One tyrosine stands out on this face of lactoylglutathione lyase from the pseudomallei group. It sits where a strand gives way to a helix, and hydrophobic side chains of our binder, an antibody Fv, gather around it.

Here is the target: MRLLHTMLRVGDLDRSIKFYTELLGMKLLRRQDYPDGKFTLAFVGYGDERDHTVIELTHNWDTKSYELGTGFGHLALEVEDAYKACEQIKAQGGKVTREAGPMKHGTTVIAFVEDPDGYKIEFIQRNAH

And here is the starting design, our first baseline: VH: QVQLVQSGAEVKKPGASVKVSCKASGYTFLESKINWVRQAPGQGLEWMGDIIIEFGMTQYDKKFQGRVTMTRDTSISTAYMELSRLRSDDTAVYYCARDEFSRRTAEGMDVWGQGTTVTVSS VL: DIQMTQSPSFLSASVGDRVTITCRASQGVYNLLAWYQQKPEKAPKRLIYAAYELQSGVPSRFSGSGSGTEFTLTISSLQPEDFATYYCQQYYYAPLTFGQGTKLEIK

Predicted complex (target, then binder):
């Protein structure tokens, strides 16, 4: 078995694609309208879907926002520099919910941001080796 | 090997219909989208529409809306394109082309049929 | 609809030349762009997908670049078998649209 993707429902597909590609450096891998079901799917990621886990962005045409509830935690991305990643997010009008800094009781630098729909994303800074 | 084999050349009169077949082999037909693209003599490529094989869901270029019907028969791994109320400017080579839609192996039209020449003349 | 405009429409070059063909989209298509080669009386053959990914079995002298609205196909050292017509095509959303084509001829 392998994990193919995780799916996020989004209120504005172009806004989300822009966030994941332009701010987070992903590629748009595919996009398909399903008019009979009134939804569009887009897939974003850092590599080929055959051997990389990706994100499915699902836009239901009639829905502009979602209640995320309390059960979703976050997605985590490894970054070279969490401070710079947060600066880029802020410069583009994005939301940083925890500024870059060392973890409590540790040295690993982390940060938290939100995507345009409020899905939380953790940045974990790669250690220099 | 992945292959799309189309039906043979057709000669039609104006006002008739034509139905071109496209038989797939060497891959899981159900996990694909089949595009139909035509090329008039000496002209470029023109996308007509596609069909998502699993669902039979279609979308057409508005230029062909109301004249084109795309279908499939999953039991024989075959897609079809029917164009009605033919006129002389429908004279073209008609191609089917696969997008391996559900397999995530490639993007765009990676495998093409050999083409079907349709000639519309009085 | 997304209009795809290729430049040039005709290109004359010699074997060994470096050739660049450009493709401009009327609105952003991210990297969902493909390049096709077509020889006379043959079906098109995909060379490049995702703007820059080389199709398996295509010679490494072919390369693609660009994103958003501007894209290029480059042939680094033209070979005799490369004289053909080249098309760009966006697959971001329907209707899927091709450029008008670039015919590459022997000088």
């Amino acid at each position: 078995m392998r994990l193919l993707h995780t799916m996020l429902r989004v209120g504005d597909l172009d806004r989300s694609i822009k966030f994941y590609t332009e701010l987070l450096g992903m590629k748009l891998l595919r996009r398909q309208d399903y008019p009979d079901g009134k939804f569009t799917l887009a897939f974003v990621g850092y590599g080929d879907e055959r051997d990389h886990t990706v994100i499915e962005l699902t836009h239901n045409w009639d829905t502009k926002s979602y209640e995320l509830g309390t059960g979703f935690g976050h997605l985590a991305l490894e970054v070279e520099d969490a401070y710079k990643a947060c600066e880029q997010i802020k410069a583009q009008g994005g939301k940083v919910t925890r500024e870059a800094g060392p973890m409590k009781h540790g040295t690993t630098v982390i940060a938290f941001v939100e995507d345009p729909d409020g899905y939380k994303i953790e940045f974990i800074q790669r250690n220099a080796h | 090997q992945v292959q799309l084999v189309q039906s043979g050349a057709e000669v039609k009169k104006p006002g008739a219909s034509v139905k071109v077949s496209c038989k797939a082999s060497g891959y899981t037909f159900l996990e694909s989208k089949i595009n139909w693209v035509r090329q008039a003599p000496g002209q470029g490529l023109e996308w007509m529409g596609d069909i998502i094989i699993e669902f039979g869901m279609t979308q057409y270029d508005k230029k062909f809306q109301g004249r084109v019907t795309m279908t499939r028969d999953t039991s024989i791994s075959t897609a079809y394109m029917e164009l009605s109320r033919l006129r002389s400017d429908d004279t073209a080579v008609y191609y089917c082309a696969r997008d391996e839609f559900s397999r995530r192996t490639a993007e765009g039209m990676d495998v093409w049929g050999q083409g079907t020449t349709v000639t519309v003349s009085s | 609809d997304i209009q795809m405009t290729q430049s040039p429409s005709f290109l004359s070059a010699s074997v060994g030349d470096r050739v660049t063909i450009t493709c401009r989209a009327s609105q952003g298509v991210y990297n969902l762009l493909a390049w096709y080669q077509q020889k006379p009386e043959k079906a098109p053959k995909r060379l490049i997908y995702a703007a820059y990914e080389l199709q398996s079995g295509v010679p490494s002298r072919f390369s693609g670049s660009g994103s958003g609205t501007e894209f290029t196909l480059t042939i680094s050292s033209l070979q005799p078998e490369d004289f053909a017509t080249y098309y760009c095509q966006q697959y971001y959303y329907a209707p899927l649209t091709f450029g008008q084509g670039t015919k590459l001829e022997i000088k």

We number each chain sequentially, and binder residues are labelled heavy or light. Nothing here is measured: structures and binding effects alike are computed predictions.

## Design 1: heavy 104

We begin in CDR-H3 with R to F at heavy position 104, where arginine only grazes target R30, D48, E49 and R50. In this binder, the replacement does not appreciably alter predicted binding. Phenylalanine rests against target L4, E49 and R50, and heavy R103 gains a backbone hydrogen bond to target R30. These contacts apparently bring little net benefit, and the baseline stays.

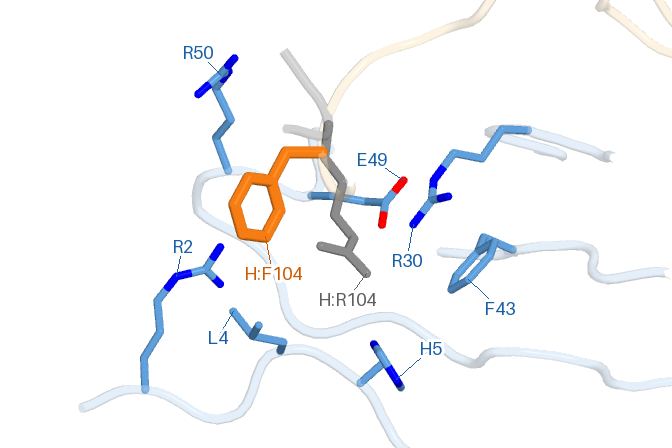
Heavy R104 (gray) to F (orange), with target residues including L4, E49 and R50 in blue. The close-ups each come from a single predicted structure, whose polar contacts are dashed; only those that persist from model to model count as bonds in the text.

## Design 2: light 92

Take Y to R at light position 92. This CDR-L3 tyrosine lies against target L28 and R31, and its backbone hydrogen-bonds to the latter. Introduced here, arginine is a large setback for predicted binding. The model cannot place the binder reliably; losing the ring and adding positive charge beside target R31 are plausible causes.

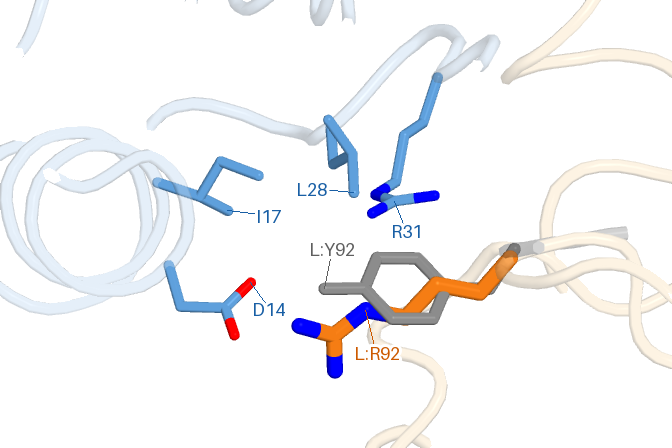
Light Y92 to R, overlaid on the baseline pose near target L28 and R31.

## Design 3: light 30

In CDR-L1 we try Y to K at light position 30, whose ring covers target I17 and L28. With this replacement, affinity is expected to fall sharply. No dependable structure emerges, but a slender, charged lysine is probably poor cover for two hydrophobic side chains.

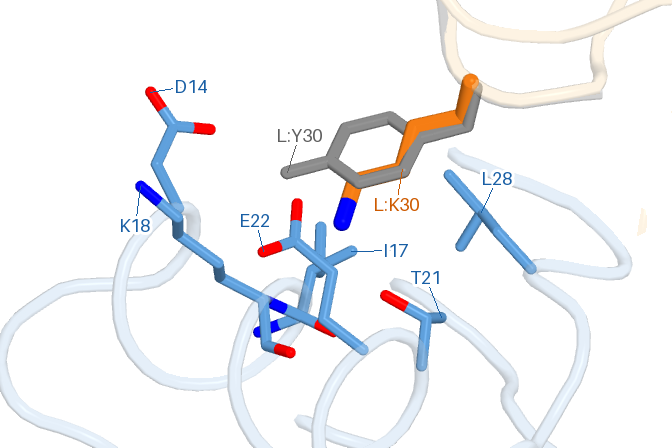
Light Y30 to K, overlaid on the baseline pose near target I17 and L28.

## Design 4: heavy 52 and 104

Now we pair I to M at heavy position 52 with R to F at heavy position 104. The CDR-H2 isoleucine touches target Q32 and Y34, while the arginine skims target R30 and the D48 to R50 loop. Predicted binding is on par with the baseline's, so neither is kept. Methionine retains both partners, suggesting that a flexible hydrophobic chain fits, and phenylalanine meets target L4 and E49.

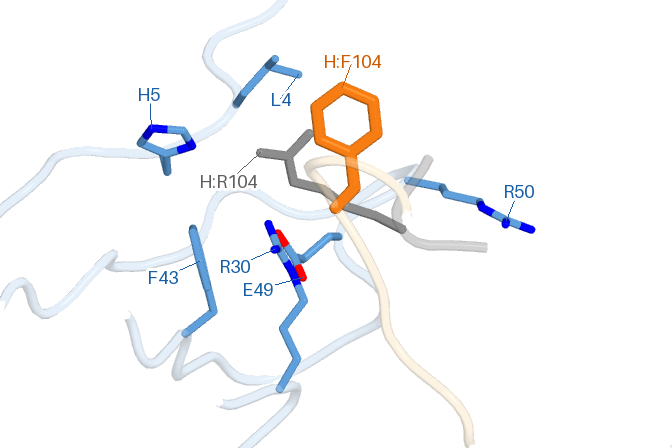
Heavy R104 to F, with target L4, R30 and E49.

## Design 5: heavy 57

Consider M to H at heavy position 57, where CDR-H2 leans on target Y34, P35 and D36. In this binder, histidine reduces predicted binding. Its contacts are uncertain, though a rigid, polar ring may follow this surface less well than methionine.

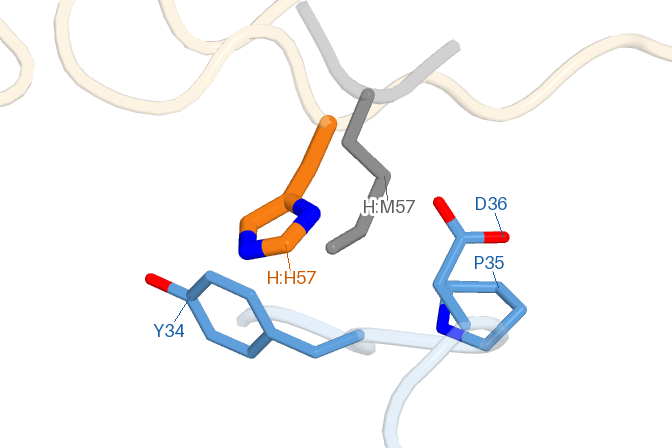
Heavy M57 to H, with target Y34, P35 and D36.

## Design 6: heavy 52

We return to the isoleucine against target Q32 and Y34, with I to Y at heavy position 52. This replacement is a major setback for computed binding, and the bound arrangement is unresolved. Since methionine is tolerated, the likely trouble is tyrosine's rigid bulk.

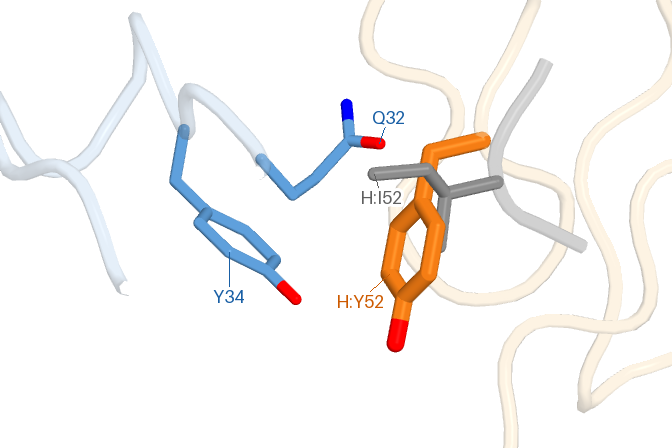
Heavy I52 to Y, with target Q32 and Y34.

## Design 7: heavy 105

Next is T to E at heavy position 105, a CDR-H3 threonine that brushes target D48 and R50. In that event, affinity is predicted to decrease. We have no trustworthy geometry, but nearby target D48 and E49 could repel another carboxylate.

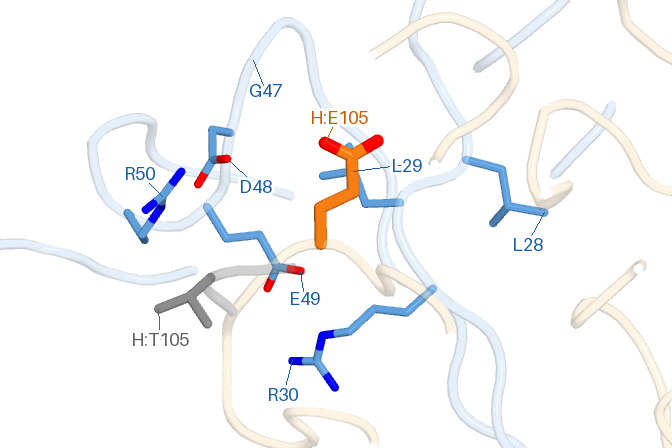
Heavy T105 to E, overlaid on the baseline pose near target D48, E49 and R50.

## Design 8: heavy 107 and light 31

Here E to L at heavy position 107 accompanies N to W at light position 31. The glutamate sits against target R30, and the asparagine hydrogen-bonds to the backbone of target L28. Modelled binding is far worse than the baseline's, with no reliable placement. Leucine removes a charge near target arginines and tryptophan may crowd the strand, but we cannot separate their effects.

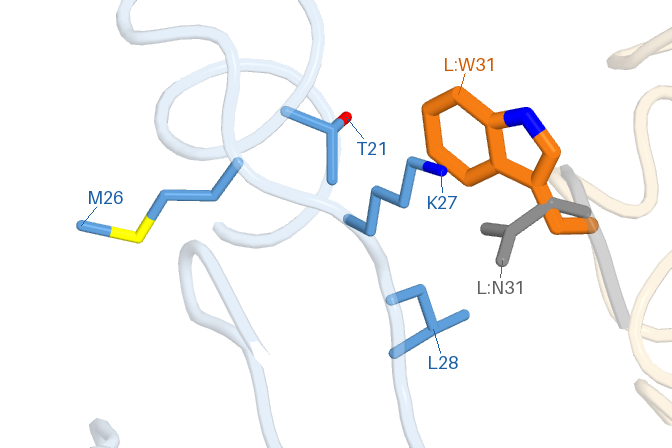
Light N31 to W, with target K27 and L28.

## Design 9: heavy 33 and light 92

We combine K to D at heavy position 33 with Y to L at light position 92. The CDR-H1 lysine hydrogen-bonds to target Q32; the tyrosine contacts target L28 and R31. In this binder, the pair greatly reduces predicted binding and leaves the interface uncertain. Aspartate may fall short of target Q32, and leucine lacks the ring's broad face. Either or both could be responsible.

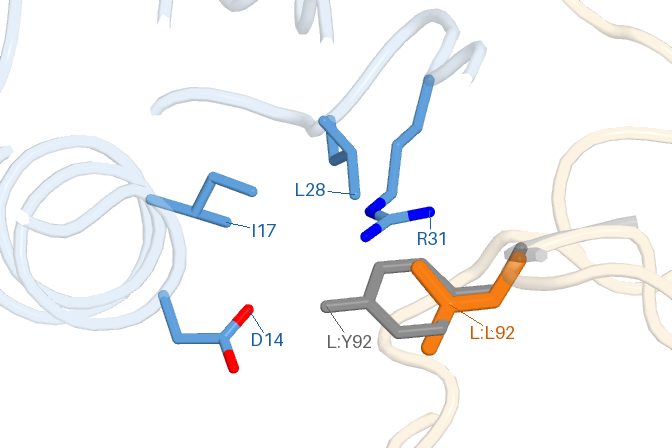
Light Y92 to L, overlaid on the baseline pose near target L28 and R31.

## Design 10: heavy 101

What about F to H at heavy position 101, the CDR-H3 ring against target Q32 and Y34? Introduced into this binder, histidine is roughly neutral for predicted binding. It still touches target Q32 and now hydrogen-bonds to target Y34, perhaps offsetting lost hydrophobic contact. The starting design remains our baseline.

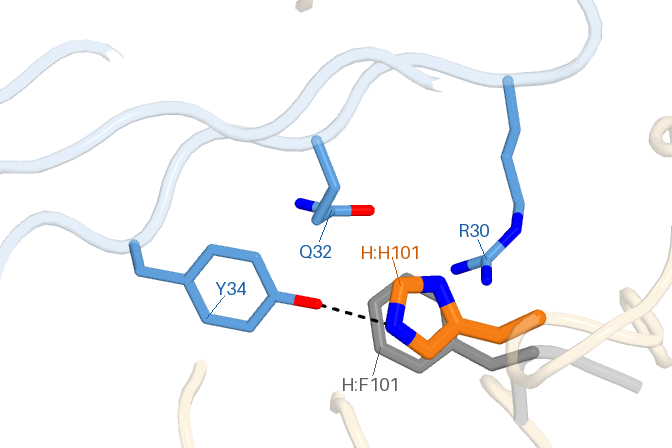
Heavy F101 to H, with target R30, Q32 and Y34.

## Design 11: light 93

Now take Y to K at light position 93, where the CDR-L3 tyrosine rests on target R31. With this replacement, affinity is expected to increase, and we have a new baseline.

Lysine also rests on target R31, despite their like charges. Elsewhere, heavy T105 gains a backbone hydrogen bond to target E49, light Y92 loses its backbone bond to target R31, and light Y52 stops packing against target K27. These contacts do not readily explain the gain.

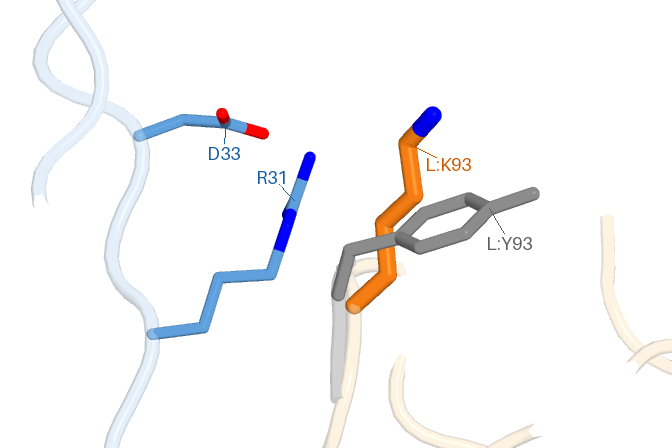
Light Y93 to K, with target R31 and D33.

## Design 12: light 32

On that baseline we try L to D at light position 32, a CDR-L1 leucine touching target L28. Predicted binding afterwards is far worse than the baseline's. The model settles on no clear arrangement, but burying a carboxylate against leucine would probably be costly.

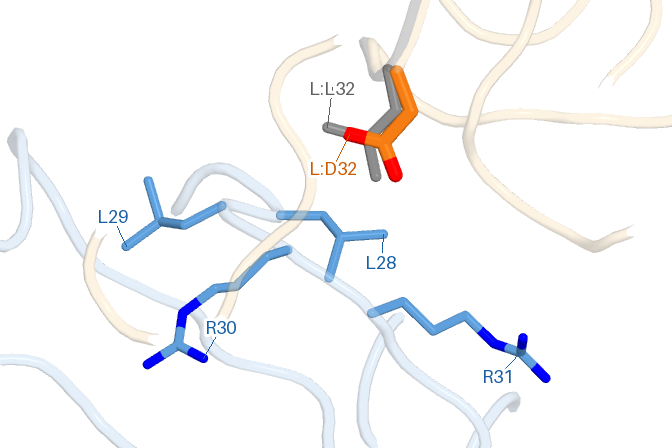
Light L32 to D, overlaid on the baseline pose near target L28 and R30.

## Design 13: heavy 59

Back in CDR-H2 comes Q to I at heavy position 59, where glutamine scarcely reaches target Q32 and D33. In this binder, isoleucine boosts predicted binding, and it joins light K93 in the baseline. It nestles against target D33 and P35, and proline's nonpolar ring plausibly suits a hydrocarbon partner better than an amide.

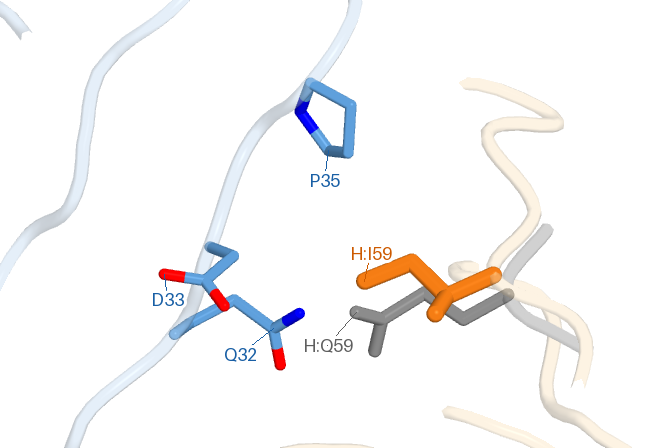
Heavy Q59 to I, with target Q32, D33 and P35.

## Design 14: light 92

We revisit the tyrosine on target L28 and R31 with Y to Q at light position 92. Introduced here, glutamine is a large setback for modelled binding. It touches target R31 and makes a backbone hydrogen bond to it, but misses target L28. Light K93 loses contact with target R31, while light N31 regains its bond to the target L28 backbone. As with arginine and leucine, the missing aromatic ring is a likely cause.

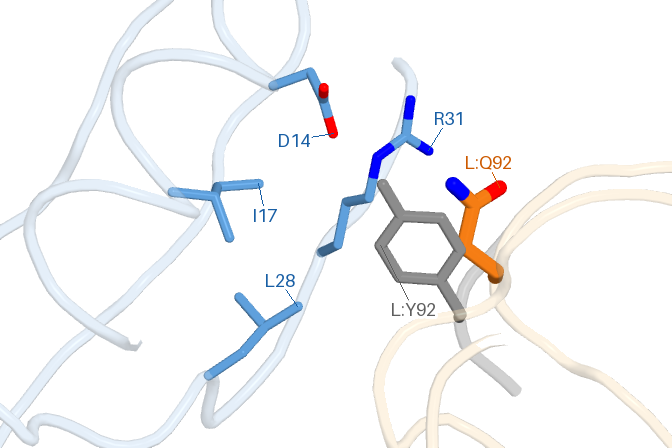
Light Y92 to Q, with target D14, L28 and R31.

## Design 15: light 31 and 96

Here N to D at light position 31 accompanies L to F at light position 96. In this baseline the asparagine only grazes target K27 and L28, and the leucine has no consistent target contact. With both replacements, affinity is predicted to increase, and both are kept. Aspartate forms a salt bridge with target K27, while phenylalanine finds no steady target partner. The bridge is a tempting explanation, but neither replacement is tested alone.

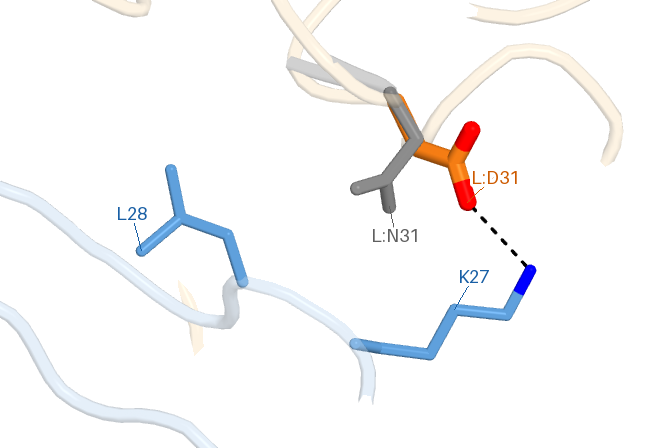
Light N31 to D, with target K27 and L28.

## What the target wants

The best design carries heavy I59 and light D31, K93 and F96. Its interface is confidently modelled, and its predicted binding is far better than the start's.

Here is its sequence: VH: QVQLVQSGAEVKKPGASVKVSCKASGYTFLESKINWVRQAPGQGLEWMGDIIIEFGMTIYDKKFQGRVTMTRDTSISTAYMELSRLRSDDTAVYYCARDEFSRRTAEGMDVWGQGTTVTVSS VL: DIQMTQSPSFLSASVGDRVTITCRASQGVYDLLAWYQQKPEKAPKRLIYAAYELQSGVPSRFSGSGSGTEFTLTISSLQPEDFATYYCQQYYKAPFTFGQGTKLEIK

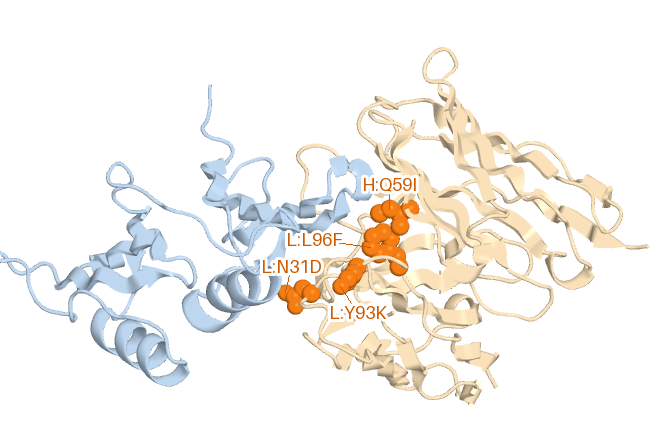
The final complex, with the target pale blue, the binder pale orange and side chains that differ from the start as orange spheres.

Around target I17, L28 and R31, the predictions favor aromatic and hydrophobic cover: tyrosines at light 30 and 92, and leucine at light 32. Nearby, they prefer lysine to tyrosine at light 93, and favor light D31 facing target K27, at least alongside light F96.

Around target Y34 and P35, they favor aliphatic side chains at heavy 52, 57 and 59, and accept either phenylalanine or histidine at heavy 101. Polar contacts complete the modelled interface, with heavy K33 bonding to target Q32, heavy T105 to target E49, and heavy E107 to target R50.

They advise against charged or polar substitutes on the target L28 patch, a bulky ring at heavy 52, histidine at heavy 57, and negative charge at heavy 105 beside the target's acidic loop residues.